Designing a minibinder for 6-O-methylguanine DNA methyltransferase

How can a small protein grip a surface where positive charges sit beside greasy side chains? Covering nonpolar groups is favorable, but stripping water from charged ones is costly. This is the problem posed by a site on 6-O-methylguanine DNA methyltransferase from Acidobacteriota. All complexes here are models, and all outcomes are predictions rather than measurements.

Target sequence: MSAVTAFREAVCAQVARVPRGRVATYGQIAWMAGFPRRPRQVGMVLKGLPEGTDLPWHRIVNRQGHVPSRGRWWGAMLQIARLREEGIEVDDAGDLDLPRYAWDGGDPA

Starting binder: DYYYDDFDDVVDDLMDFLIELYNFDADYANRMRRKIKKSKKNSKRAKLLRQLIKAIKEEFGDEAFEIVDAFEDLIEELEQ

The two are predicted to dock like this:
């Protein structure tokens, strides 16, 4: 398995763990995937996800609690809508209260 | 993370990723990194990035779509 494939798989594995109603940052995912200095590349992986993915990419935000507007087939509006469907308060500018919704990295009880 | 990096930092980060995780030709990548960072004109930077993208696609084909897209985003920023 190539190094980039291992990275991609590690990132996706950590993203899949983020529970409904919680968010994680790109840096948190990078750190948990074993690549703490590659948060930009976490974003690259998520931006490149195929349409119809079951991965909860919408739960990943930046460290300011802001929903980025970038994606190949999705925009900030879709991400905001999915977060709101989970009960997460996000304003129209894409800002949320990160301390309130941050995932601590643990498994659900 | 959402973040504002200067152009040179983004180039360094993407080149390191290309070399380390794709095992791309480090000598070529470092020569291109130096040329791109020395360029004072956005049009020259974009031309060099397009040359790099061509080389990446020739070696990896569609397997490299994520990093190619990241370099294309840089070109888009330069040409706004």
């Amino acid at each position: 398995m190539s190094a980039v494939t291992a990275f991609r798989e590690a990132v996706c594995a950590q993203v899949a763990r983020v529970p409904r109603g919680r968010v994680a940052t790109y840096g948190q995912i990078a750190w948990m995937a074993g690549f703490p200095r590659r948060p930009r590349q976490v974003g690259m992986v998520l931006k490149g996800l195929p349409e119809g993915t079951d991965l909860p990419w919408h739960r990943i935000v930046n460290r300011q609690g802001h929903v980025p507007s970038r994606g190949r087939w999705w925009g900030a509006m879709l991400q905001i809508a999915r977060l709101r469907e989970e009960g997460i308060e996000v304003d129209d500018a894409g800002d949320l209260d990160l301390p309130r919704y941050a995932w601590d990295g643990g498994d659900p009880a | 993370d959402y973040y504002y990096d200067d152009f040179d930092d983004v180039v360094d980060d993407l080149m390191d990723f290309l070399i380390e995780l794709y095992n791309f030709d480090a000598d070529y990548a470092n020569r291109m990194r130096r040329k791109i960072k020395k360029s004072k004109k956005n049009s020259k930077r974009a031309k060099l990035l397009r040359q790099l993208i061509k080389a990446i696609k020739e070696e990896f084909g569609d397997e490299a779509f994520e990093i190619v897209d990241a370099f294309e985003d840089l070109i888009e920023e330069l040409e706004q």

Each candidate makes substitutions in the parent sequence, the best binder so far. The starting binder meets the target through its opening loop and helices 1 and 4.

What does F17Y do in helix 1, where Phe17 lies against the target's Phe7, Arg38, Gln41 and Met44? Affinity is expected to stay about the same, so the parent sequence is kept. Tyrosine touches the same residues, suggesting room for its hydroxyl. Elsewhere, the binder's Tyr22 and Glu63 gain hydrogen bonds to target Arg8, without evident benefit.

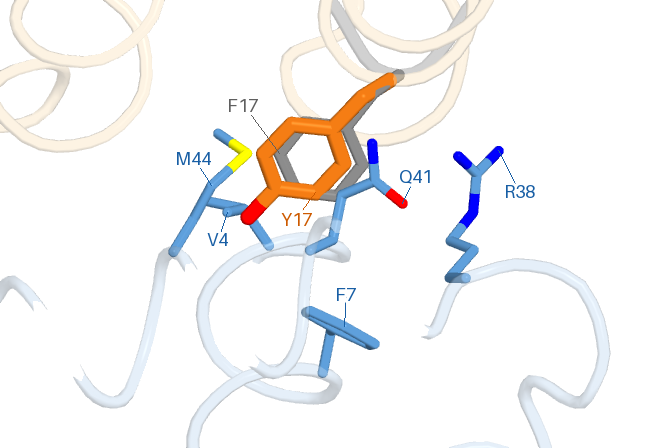
F17Y beside target Phe7, Arg38, Gln41 and Met44, with the old side chain gray, the new one orange and target residues blue. The close-ups each come from a single predicted structure, whose polar contacts are dashed; the text follows the consensus of the predictions, so the two can differ.

What if F17L puts leucine among those same target residues? This is expected to reduce affinity sharply, and no reliable binding arrangement emerges. Since tyrosine is tolerated, the position probably needs the broad face of an aromatic ring.

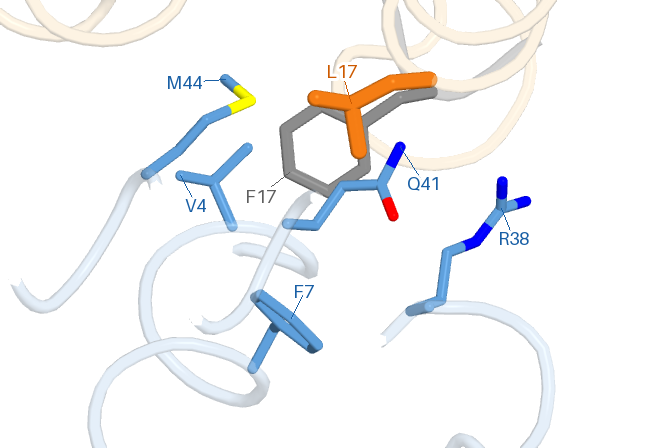
F17L with target Phe7, Arg38, Gln41 and Met44.

How does Y3W fare in the opening loop, where Tyr3 rests on target Arg40? Predicted affinity hardly moves, and the substitution is dropped. Tryptophan rests on the same arginine, its larger ring finding no new partner.

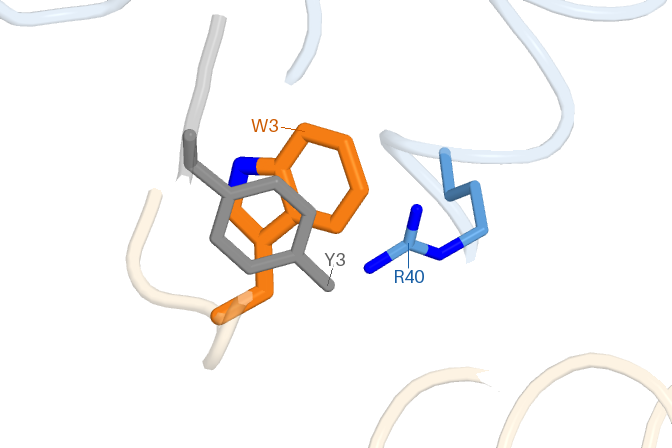
Y3W near target Arg40, with the old binder overlaid on the new pose.

What follows from D1V/D5Y/D13H/A70E? Binder Asp1 grazes target Asn62 and Arg63, while Asp5 and Asp13 form salt bridges with target Arg40. Asp13 also hydrogen-bonds to target Gln41, and Ala70 touches target Met44. A large loss of affinity is expected, with no dependable pose. Removing the acids around Arg40 or putting a charge against methionine could be responsible.

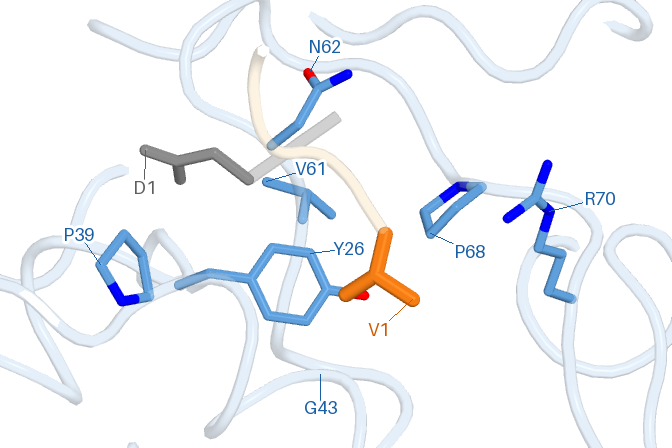
D1V overlaid on the earlier pose, near target Tyr26, Asn62, Pro68 and Arg70.

What happens with E66K in helix 4, where Glu66 forms a salt bridge with target Arg8? The substitution is expected to reduce affinity greatly, and the binder's placement becomes uncertain. Lysine probably turns attraction to the arginine into repulsion.

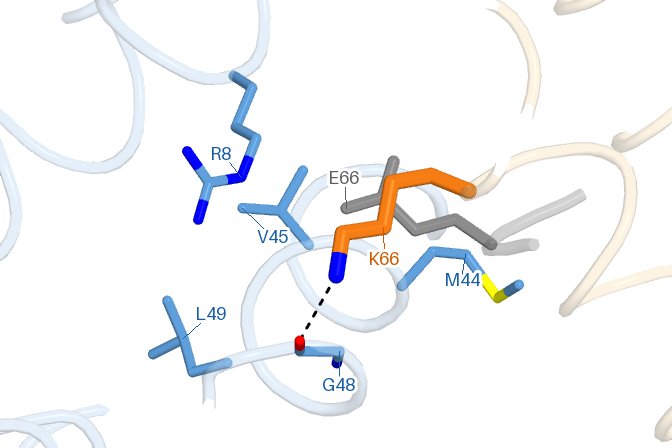
E66K with target Arg8, Met44 and Val45.

Does Y22V matter, given that Tyr22 in helix 1 leans on target Val4? It is expected to leave affinity much as it is, and the parent sequence stands. Valine makes no lasting target contact, so the tyrosine's packing appears dispensable.

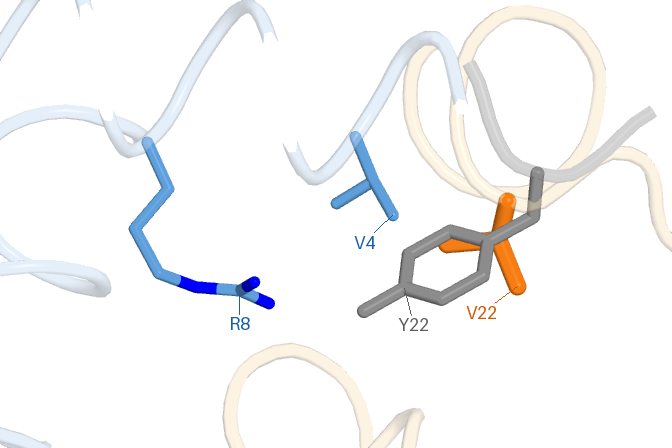
Y22V beside target Val4 and Arg8.

What about Y2H/D5Y/D13S/F17Q? Binder Tyr2 brushes target Tyr26 and Asn62, Asp5 and Asp13 pair with target Arg40, and Phe17 covers the patch around target Phe7 and Met44. Expected affinity falls steeply, and no convincing complex forms. Losing the ring at position 17 may suffice, as F17L suggests, though the missing acids could contribute.

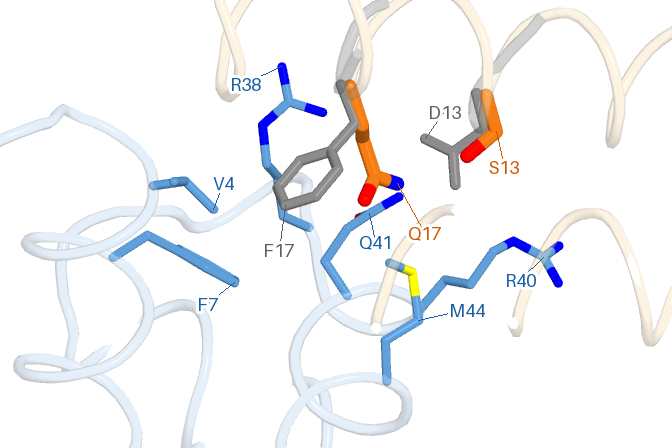
F17Q and D13S overlaid on the earlier pose, with target Phe7, Arg40, Gln41 and Met44.

How does V10G/D13M/L21F/F65H compare? Binder Val10 and Asp13 meet target Arg40, and Phe65 lies over target Gly48. Leu21 touches the target's Ala3, Val4 and Phe7, with a backbone hydrogen bond to Val4. This candidate is expected to reduce affinity. The binder sits differently, with Met13 against target Phe7, Phe35 and Gln41, Gly10 and Phe21 making only glancing contact, and His65 disengaged. The new packing apparently fails to repay what is lost.

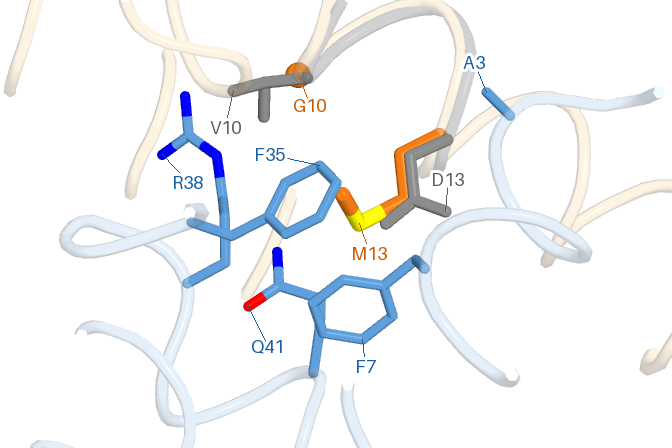
D13M and V10G near target Phe7, Phe35, Arg38 and Gln41, with the old binder overlaid on the new pose.

What does D1S change, when Asp1 only skims target Asn62 and Arg63? No appreciable shift in affinity is predicted, and aspartate stays. Serine has no stable partner on the target, consistent with a chain end that contributes little.

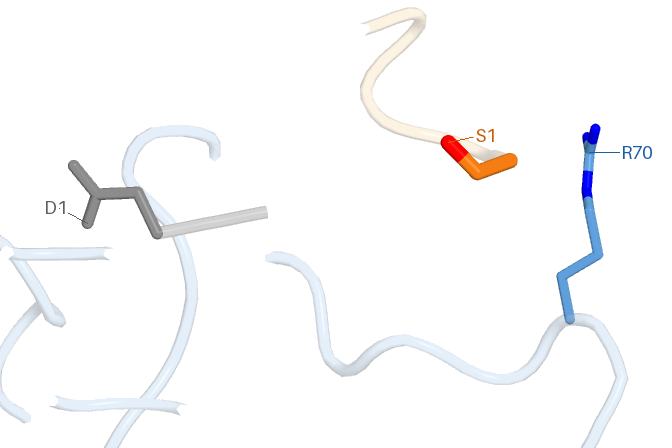
D1S near target Arg70, with the old binder overlaid on the new pose.

How does helix 4 respond to E66K/I67V/A70L/E77Q? Glu66 pairs with target Arg8, Ile67 and Ala70 contact target Met44, and Glu77 just reaches target Arg70. The combination is expected to reduce affinity severely, leaving no trustworthy pose. E66K has that effect alone, so little can be inferred about its companions.

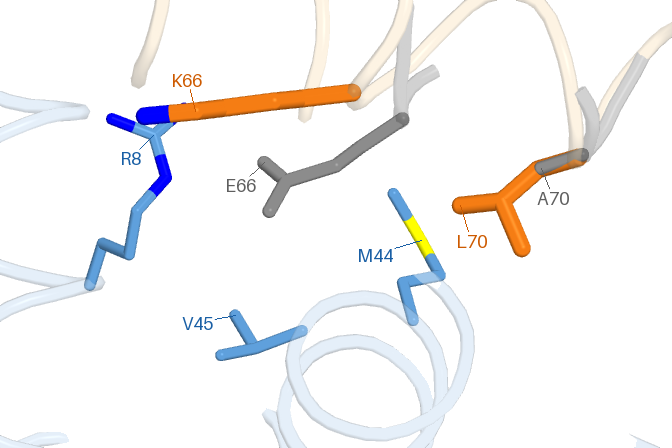
E66K and A70L overlaid on the earlier pose, with target Arg8, Met44 and Val45.

What comes of L14F in helix 1, where Leu14 lightly touches the target's Arg40, Gln41 and Met44? It is expected to enhance affinity greatly, and this candidate becomes the parent sequence. Phe14 packs against those residues, probably filling space that leucine leaves open. The gain comes despite losing the hydrogen bond from Asp13 to target Gln41 and the contact of Ala70 with target Met44.

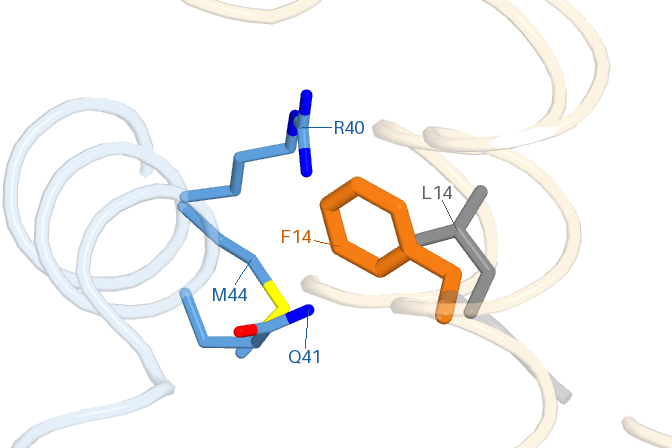
L14F with target Arg40, Gln41 and Met44.

Does I56V make a difference in helix 3, where Ile56 has no sustained target contact? Relative to the new parent sequence, it is expected to reduce affinity. Valine also stays off the target, but the backbone hydrogen bond between binder Leu21 and target Val4 disappears. Direct contacts at position 56 do not explain this, though altered packing within the binder might.

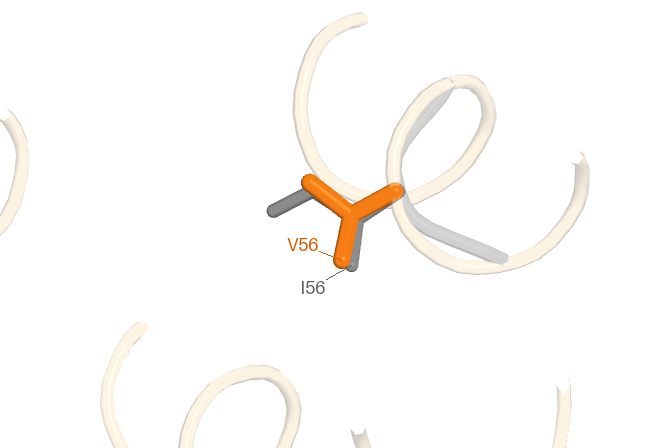
I56V, with no target residue close enough to be drawn.

What is the effect of D13Y/F17Y/F65S/I67S? Binder Asp13 pairs with target Arg40, Phe17 covers the patch around target Phe7, and Phe65 and Ile67 meet target Gly48 and Met44, respectively. Much weaker binding is predicted, without a well-defined complex. F17Y is tolerated in the starting binder, so suspicion falls on the lost salt bridge and the small, polar serines.

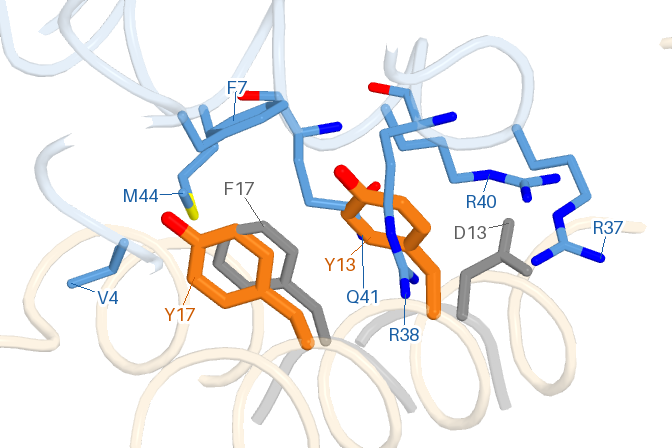
D13Y and F17Y overlaid on the earlier pose, with target Phe7, Arg38, Arg40 and Met44.

Where does D13V/D16L/D73G/E76D lead? Binder Asp13, Asp73 and Glu76 form salt bridges with target Arg40, Lys47 and Arg70, respectively, while Asp16 grazes target Arg38. These substitutions are expected to reduce affinity drastically, and the binder cannot be placed reliably. Shedding acids probably costs attraction to this basic surface, and glycine may also loosen helix 4.

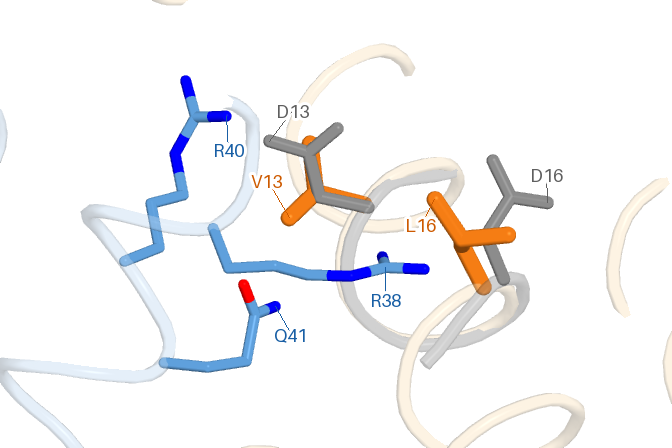
D13V and D16L overlaid on the earlier pose, with target Arg38, Arg40 and Gln41.

How does L21M/E58K/E66D/D69N fare? Binder Leu21 contacts target Ala3, Val4 and Phe7, while Glu58 in helix 3 has no regular target partner. Glu66 and Asp69 pair with target Arg8 and Arg72, respectively. The set is expected to enhance affinity and joins L14F in the parent sequence. Met21 gives up target Val4, including the backbone hydrogen bond, but keeps Ala3 and Phe7 and reaches Phe35 and Arg38. Asp66 preserves the salt bridge and packing against target Met44, while Lys58 and Asn69 make no persistent target contact. Elsewhere, binder Asp1 meets target Pro68, and binder Asp13 and Tyr22 gain hydrogen bonds to target Gln41 and Arg8. Flexible methionine may fit the aromatic patch better, but no substitution can be credited individually.

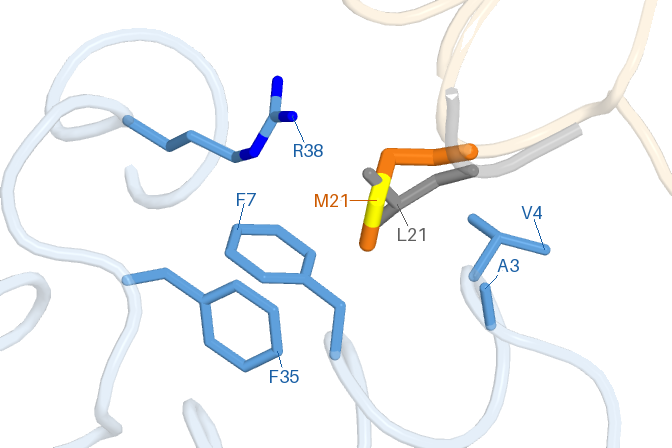
L21M with target Ala3, Val4, Phe7, Phe35 and Arg38.

What does M21R/I67L/A70L/D73T do? Binder Met21 sits against target Phe7 and Phe35, Ile67 and, marginally, Ala70 touch target Met44, and Asp73 pairs with target Lys47 and Arg72. A steep drop in affinity is expected, with no credible pose. Arginine plausibly suits neither the nonpolar patch nor nearby target Arg38, although crowding at Met44 and the lost acid are also possible causes.

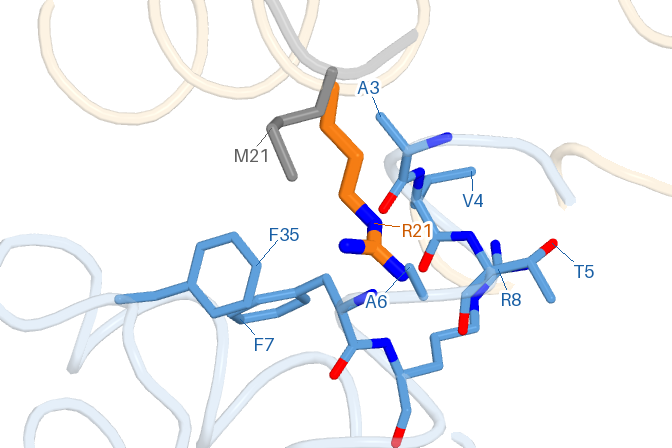
M21R overlaid on the earlier pose, with target Ala3, Phe7, Arg8 and Phe35.

The best design overall carries L14F/L21M/E58K/E66D/D69N and is predicted to bind far more strongly than the starting binder, through a confidently modeled interface.

Final binder: DYYYDDFDDVVDDFMDFLIEMYNFDADYANRMRRKIKKSKKNSKRAKLLRQLIKAIKKEFGDEAFDIVNAFEDLIEELEQ

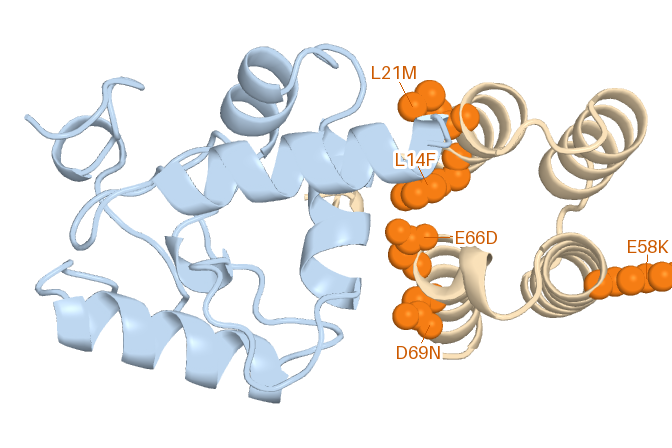
The final complex, with the target pale blue, the binder pale orange and side chains that differ from the start as orange spheres.

The predictions favor a binder with a nonpolar center bordered by acids. In helix 1, the clearest preferences are phenylalanine at 14, against target Arg40, Gln41 and Met44, and an aromatic ring at 17, against target Phe7 and Met44. Methionine at 21, phenylalanine at 65 and isoleucine at 67 extend the packing, although they are tested only in combined substitutions.

Around that center, the models favor an acid at binder position 66, either glutamate or aspartate, facing target Arg8. The final binder also offers Asp5 and Asp13 to target Arg40, Glu20 to target Arg38, Asp73 to target Lys47 and Arg72, and Glu76 to target Arg72. Binder positions 1, 3 and 22 tolerate the single substitutions tried. The predictions argue against lysine at 66, losing the ring at 17, removing several interface acids together, or trimming Ile56, even though it lies away from the target.